Nanobody substitutions against an archaeal eL8-family protein

The starting design is a nanobody set against a ribosomal protein eL8/eL30/eS12/Gadd45 domain-containing protein from Candidatus Woesearchaeota. Every structure and outcome here is a computed prediction, untested by experiment.

Target sequence: MKKAGAKGIKAEKIKEYLDQRRLVIGTDRTISSLKRGRLEAVFITTNTPERVIKDIRHYAGISNAKVVPLKIPNEEFGIVCKKQYPISVAGVVKA

Starting nanobody, numbered sequentially along the chain: QVQLQESGGGLVQAGGSLRLSCAASGSTSSINIMGWYRQAPGKEREFVAGINSEGTTLYADSVKGRFTISRDNDTVYLQMNSLKPEDTAVYYCAALILLGGNLDEKPRYWGQGTQVTVSS

The predicted pose of the binder on its target:
């Protein structure tokens, strides 16, 4: 549950992460970065495979990274990230 | 509130073309991504094509090179060329709301769908 007047993840914030080169894109790269403790947050989509979600939650729990379930499918998230391919998982590198 | 109205569906012979349109009305200034999904009988709804306000496009592999998505303000178009019987489906317009909205909430609206039937 989100806090009142606080934080949801907006497309503008995703674009900001992209401009700052803080967005790690793709399942393998994101899990690798999670295992190394480099991420503060990980985004998953409505059609991210369940086995991938379980892995993400496992490693994010160990590294204390926030898991943010988006309400859009990977096709639309790819477009949000300005890519011409679907994105099921992406992570935000610690500042 | 956003309402989406599809048009342009119909019956066409294989190899033919159709152009689908989707007009958005209501609070449309918040729409960032518009796109098309389709659902054939007995199958799950699948992504066809999408386009954002900056012109970034994405196509399903099954339609690349044959379908072209384009956008003029709050109207999105899908030009469907070289149609095949397997393209037969109900085509649904979708709009993703970004202004003031959050990607981790319910960010999308659907049209009612328009039937496309491709005969061999």
């Amino acid at each position: 549950m989100k806090k009142a007047g606080a934080k949801g993840i907006k497309a503008e914030k995703i674009k900001e992460y992209l401009d700052q080169r803080r967005l790690v894109i793709g399942t393998d790269r994101t899990i690798s970065s999670l295992k190394r403790g480099r991420l503060e947050a990980v985004f998953i989509t409505t059609n991210t495979p369940e086995r991938v979600i379980k892995d993400i939650r496992h490693y994010a729990g160990i590294s204390n990274a926030k898991v943010v379930p988006l309400k859009i499918p990977n096709e639309e998230f790819g477009i949000v990230c300005k890519k011409q391919y679907p994105i099921s998982v992406a992570g935000v590198v610690k500042a | 509130q956003v309402q989406l109205q599809e048009s342009g569906g119909g019956l066409v012979q294989a190899g033919g073309s159709l152009r689908l349109s989707c007009a958005a009305s209501g609070s449309t200034s918040s729409i960032n991504i518009m796109g098309w999904y389709r659902q054939a009988p007995g199958k799950e709804r699948e992504f066809v094509a999408g386009i954002n306000s900056e012109g970034t496009t994405l196509y399903a592999d099954s339609v690349k090179g044959r379908f072209t998505i384009s956008r003029d303000n709050d109207t999105v178009y899908l030009q469907m060329n070289s149609l095949k019987p397997e393209d037969t489906a109900v085509y649904y317009c979708a709009a993703l709301i970004l202004l003031g909205g959050n990607l981790d909430e319910k960010p999308r609206y659907w049209g009612q769908g328009t039937q496309v039937t491709v005969s061999s």

The binder's I33, N52 and L58 gather around the target's helical I79, while framework Y37 and CDR3 R108 make polar contacts with target E76. CDR3 also lies along the target's I9 to A11 and L70 to I72. The starting design is the first lead, and each mutant is built on the current lead.

Predicted binding by the L103S mutant falls far behind that of the current lead. In CDR3, L103 packs against target I9, K10 and A11 and forms main-chain hydrogen bonds with I9 and K71. The mutant has no reliable pose. Serine keeps the backbone groups, so the leucine side chain probably holds them in place.

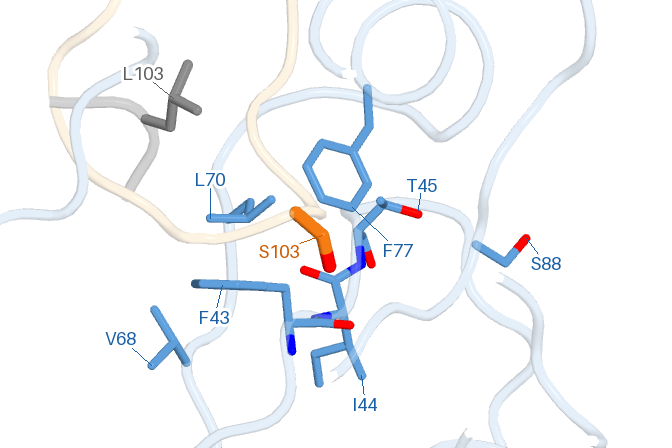
L103S overlaid on the lead's pose near target V68, L70 and F77, with the old side chain gray, the new one orange and target residues blue. Here and below, any dashes link polar atoms that lie close in one sampled model; the discussion ignores those that don't recur across predictions.

The computed affinity with R108S is also far below the current lead's. R108 in CDR3 forms a salt bridge with target E76, and the serine mutant cannot be placed with confidence. A short, neutral side chain presumably cannot replace that charge pairing.

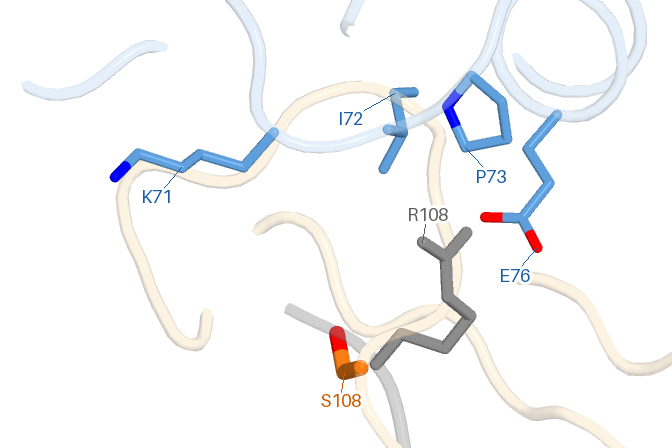
R108S overlaid on the lead's pose near target K71, I72, P73 and E76.

For N32D, the prediction is an improvement over the current lead. N32 in CDR1 only grazes target K15, whereas aspartate, similar in size but negative, forms a salt bridge with it. Binder L98 also gains backbone hydrogen bonds to target A11 and E12, though CDR2 loses its contacts with K82. The new charge pair plausibly drives the gain, and N32D is carried forward.

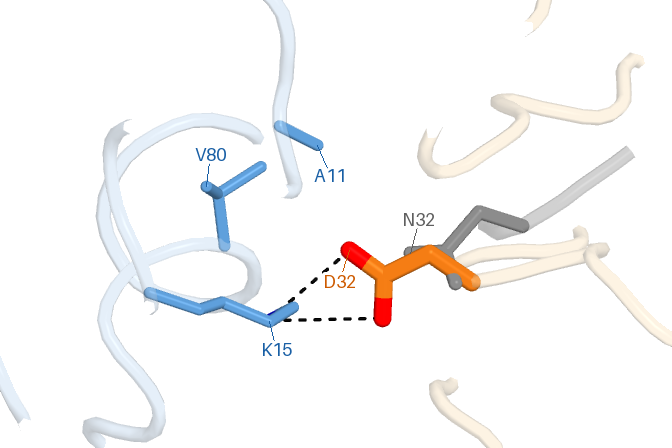
N32D with target A11, K15 and V80.

L58N+D104L makes the modelled binder much less sticky toward the target. L58 in CDR2 covers target E75, I79 and Q84 to P86; asparagine hydrogen-bonds to the E75 backbone but packs only against I79 and Y85. In CDR3, L104 gives up the aspartate's hydrogen bond to the target's I9 backbone and its contact with V68. Either substitution could be responsible.

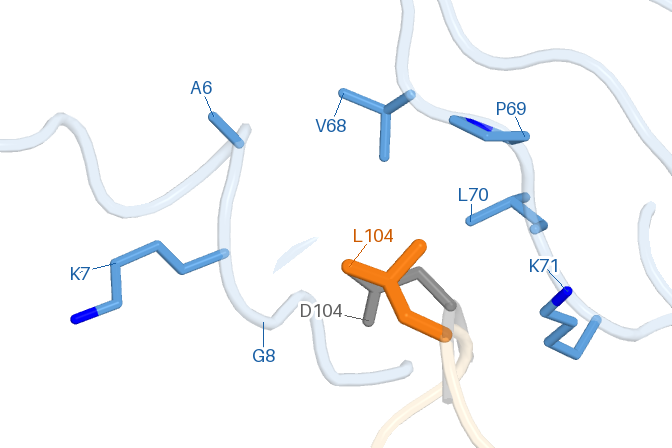
D104L with target G8, V68, L70 and K71.

Binding by the N102W+L103E mutant is predicted to trail the current lead badly. Binder N102 rests on target G8 and hydrogen-bonds to K10, beside the closely packed L103. No dependable pose emerges. A charge in the leucine's nonpolar site would fit the loss seen with serine, but the bulky tryptophan may contribute.

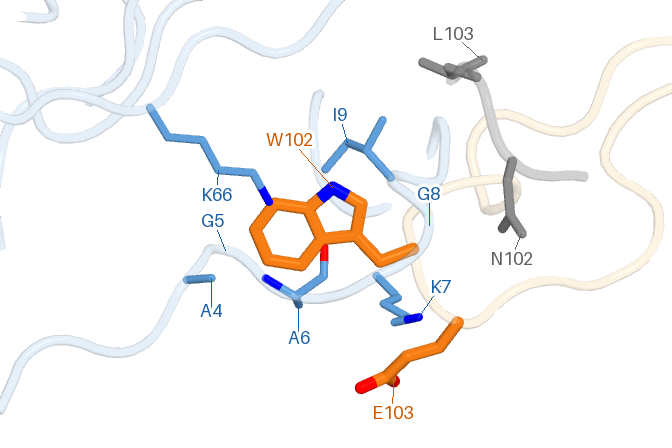
N102W+L103E overlaid on the lead's pose near target K7, G8 and I9.

The expected affinity with E54G trails that of the current lead. Neither residue at this CDR2 position holds a steady target contact, so direct contacts do not explain the decline. Binder L98 loses its backbone bonds to target A11 and E12. Glycine may loosen CDR2, or the lost negative charge may matter near target K82.

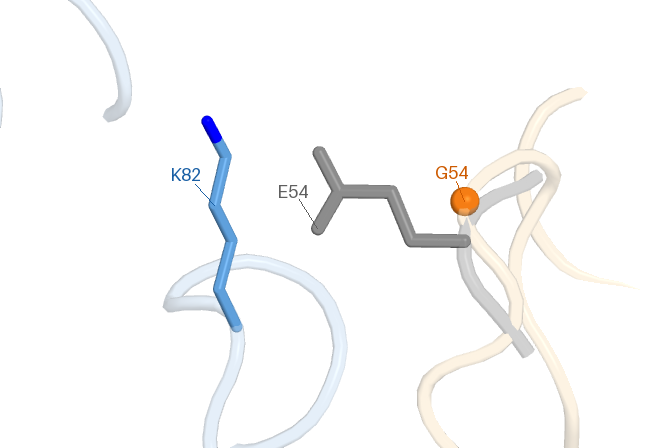
E54G with target K82.

For P107E, the prediction shows no real departure from the current lead. The CDR3 proline packs against target K71 and I72, while glutamate finds no lasting partner. Binder L96 picks up I72 and N52 bonds to the I79 backbone, perhaps offsetting losses that include the D32 salt bridge. The lead is unchanged.

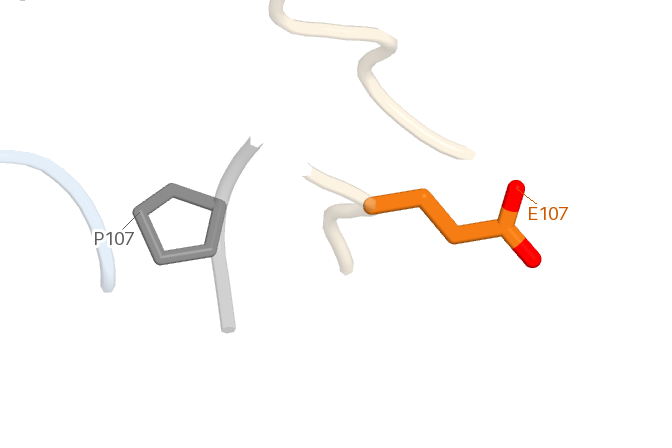
P107E with the old binder overlaid on the new pose and no target residue close enough to draw.

D104V+R108K makes the modelled binder stickier than the current lead. V104 keeps only the packing on target L70, dropping the aspartate's contacts with I9 and V68. K108 preserves the salt bridge to E76 without arginine's hydrogen bond to the K71 backbone. Binder I97 now packs against target I72 and V80, so CDR3 may be settling into a better fit. Both substitutions are carried forward, and their effects cannot be separated.

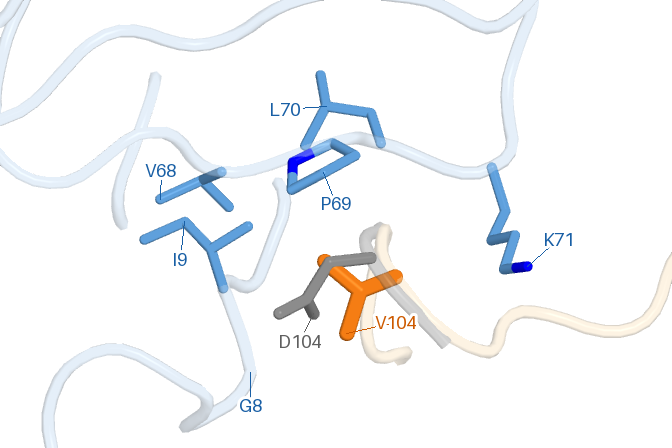
D104V with target I9, V68, L70 and K71.

Predicted binding by the I33L mutant resembles that of the current lead. I33 in CDR1 packs against target I79 and V80, and leucine shifts to E76 and I79. Binder I97 also leaves V80, while T57 gains a hydrogen bond to target Q84. Either aliphatic shape seems acceptable, and I33 stays.

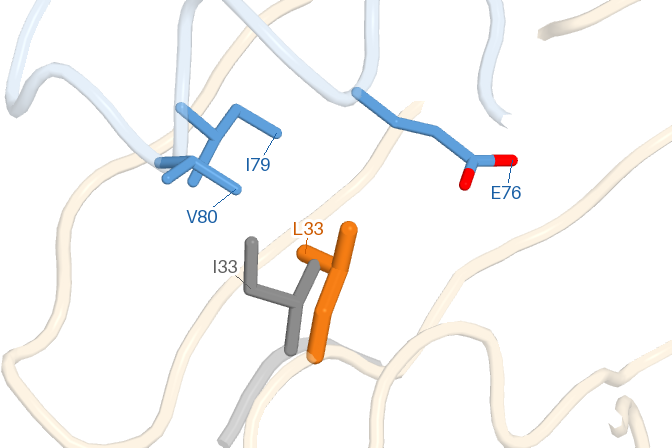
I33L with target E76, I79 and V80.

The computed affinity with D32T+L99K lies far below the current lead's. T32 loses the salt bridge to target K15. In CDR3, K99 merely brushes target E12, as leucine does, so its charge earns no salt bridge in return. Binder I97 also comes away from I72 and V80. The result fits a useful acid at 32, although K99 may share the blame.

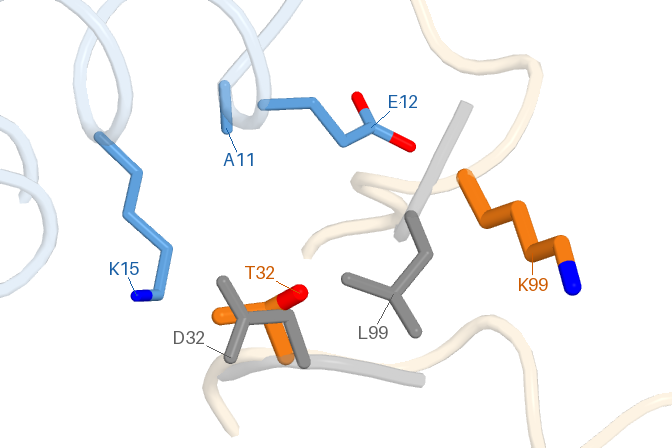
D32T+L99K with target A11, E12 and K15.

For L96F+N102V, the prediction is a steep decline from the current lead. In CDR3, L96 lies against target E76, and N102 rests on G8 and hydrogen-bonds to the I9 backbone. The mutant's pose is uncertain. Phenylalanine may crowd the E76 region, and valine has no side-chain hydrogen-bonding group, but neither is tested alone.

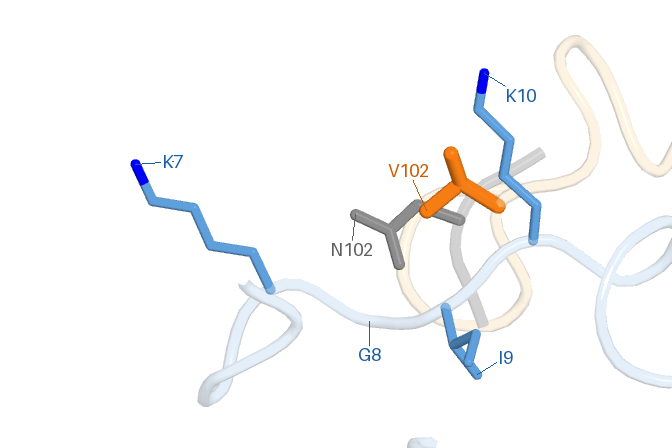
N102V with target K7, G8, I9 and K10.

L58A+V104L leaves the modelled binder about as sticky as the current lead, which is retained. A58 keeps target E75 and I79 but loses Q84 to P86, while L104 extends from L70 to G8 and I9. These changes may cancel. Since leucine at 104 is tolerated here, asparagine at 58 becomes the likelier problem in L58N+D104L, although the backgrounds differ.

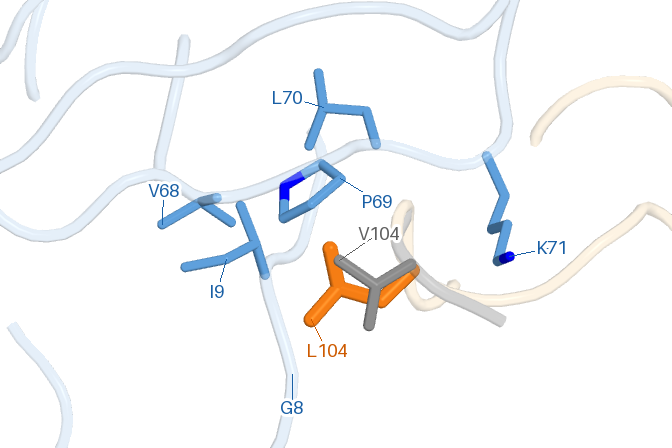
V104L with target G8, I9 and L70.

Binding by the G101L mutant is predicted to fall well short of the current lead. G101 in CDR3 makes only glancing contact with target I9, K10 and A11, yet the mutant has no trustworthy pose. The loop may need glycine's backbone freedom, or may lack room for a side chain.

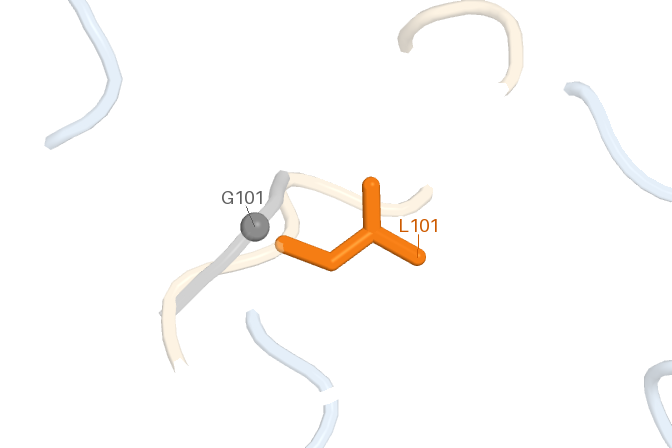
G101L, with no target residue close enough to draw.

The expected affinity with T56W+L58F is much lower than the current lead's. In CDR2, T56 rests on target K82 and L58 fills the patch around I79 and Y85. The mutant does not settle into a credible pose. The aromatic rings together are probably too bulky, though either alone might be tolerated.

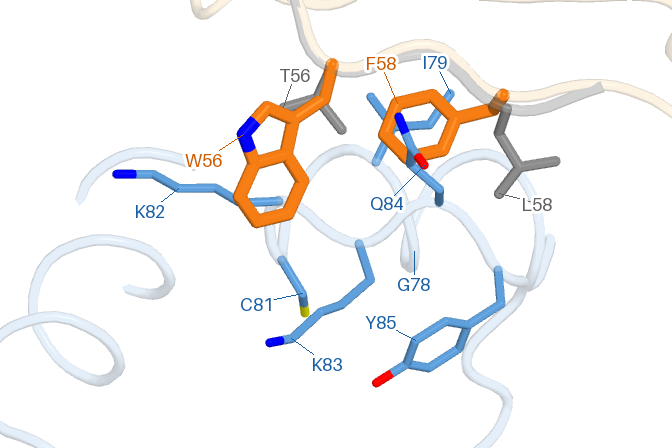
T56W+L58F overlaid on the lead's pose near target I79, K82, Q84 and Y85.

For G50R, the prediction is a sharp drop from the current lead. G50 in CDR2 lightly touches target I79, and the arginine mutant yields no convincing pose. Despite the nearby target acids E75 and E76, a long, charged side chain probably cannot fit where the binder closes over I79.

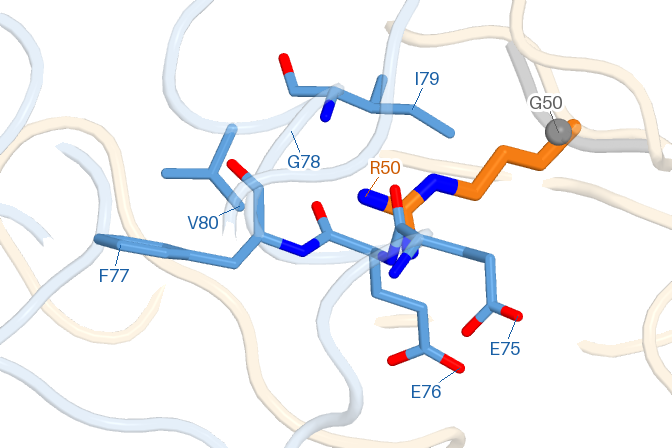
G50R overlaid on the lead's pose near target E75, E76 and I79.

K106P makes the modelled binder stickier than the current lead. K106 in CDR3 has no steady partner, whereas proline packs against target K71 and I72, at the cost of a hydrogen bond from the binder's G100 backbone to target E12. Proline may help by adding nonpolar contact, stiffening the loop and removing a positive charge near K71. It is carried forward.

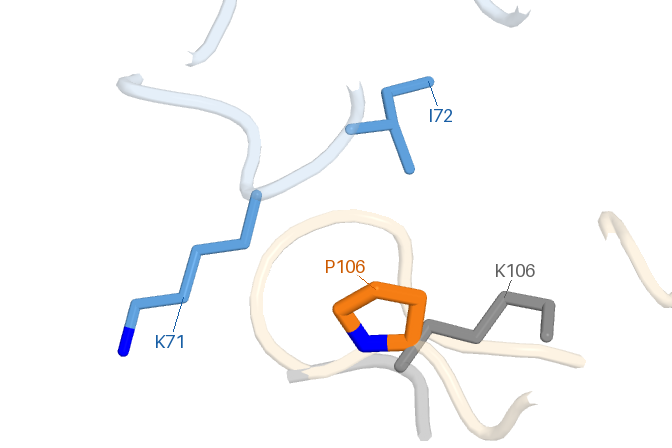
K106P with target K71 and I72.

The best design overall is N32D+D104V+K106P+R108K. Its predicted binding is far better than the starting design's, and its interface is modelled with confidence.

Final sequence: QVQLQESGGGLVQAGGSLRLSCAASGSTSSIDIMGWYRQAPGKEREFVAGINSEGTTLYADSVKGRFTISRDNDTVYLQMNSLKPEDTAVYYCAALILLGGNLVEPPKYWGQGTQVTVSS

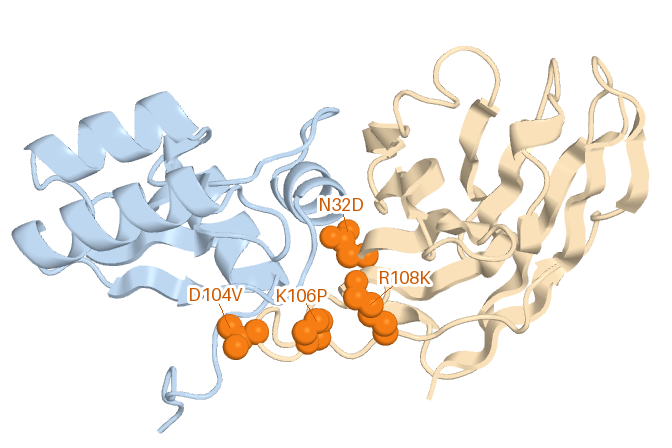
The final complex, with the target pale blue, the binder pale orange and side chains that differ from the start as orange spheres.

The predictions favor a binder that covers the target's I72, I79 and V80 with moderately sized nonpolar side chains and pairs the charges around them. Binder L103 appears central, packing against target I9 to A11 and I72 while its backbone bonds to I9 and K71. An acid at binder 32 suits target K15, and lysine or arginine at 108 suits target E76, which binder Y37 also engages. Proline at 106 fits against target K71 and I72, and E54, paired with target K82 in the final model, is worth keeping. Aliphatic residues serve at binder 33, 58, 97 and 104, with some latitude shown at 33, 58 and 104, while 107 tolerates glutamate.

The predictions disfavor serine at binder 103 or 108, glycine at 54, and large side chains in place of G50 or G101. On the weaker evidence of paired substitutions, they also argue against aromatic bulk at 56, 58 and 96, asparagine at 58, a charge at 103, and replacing N102.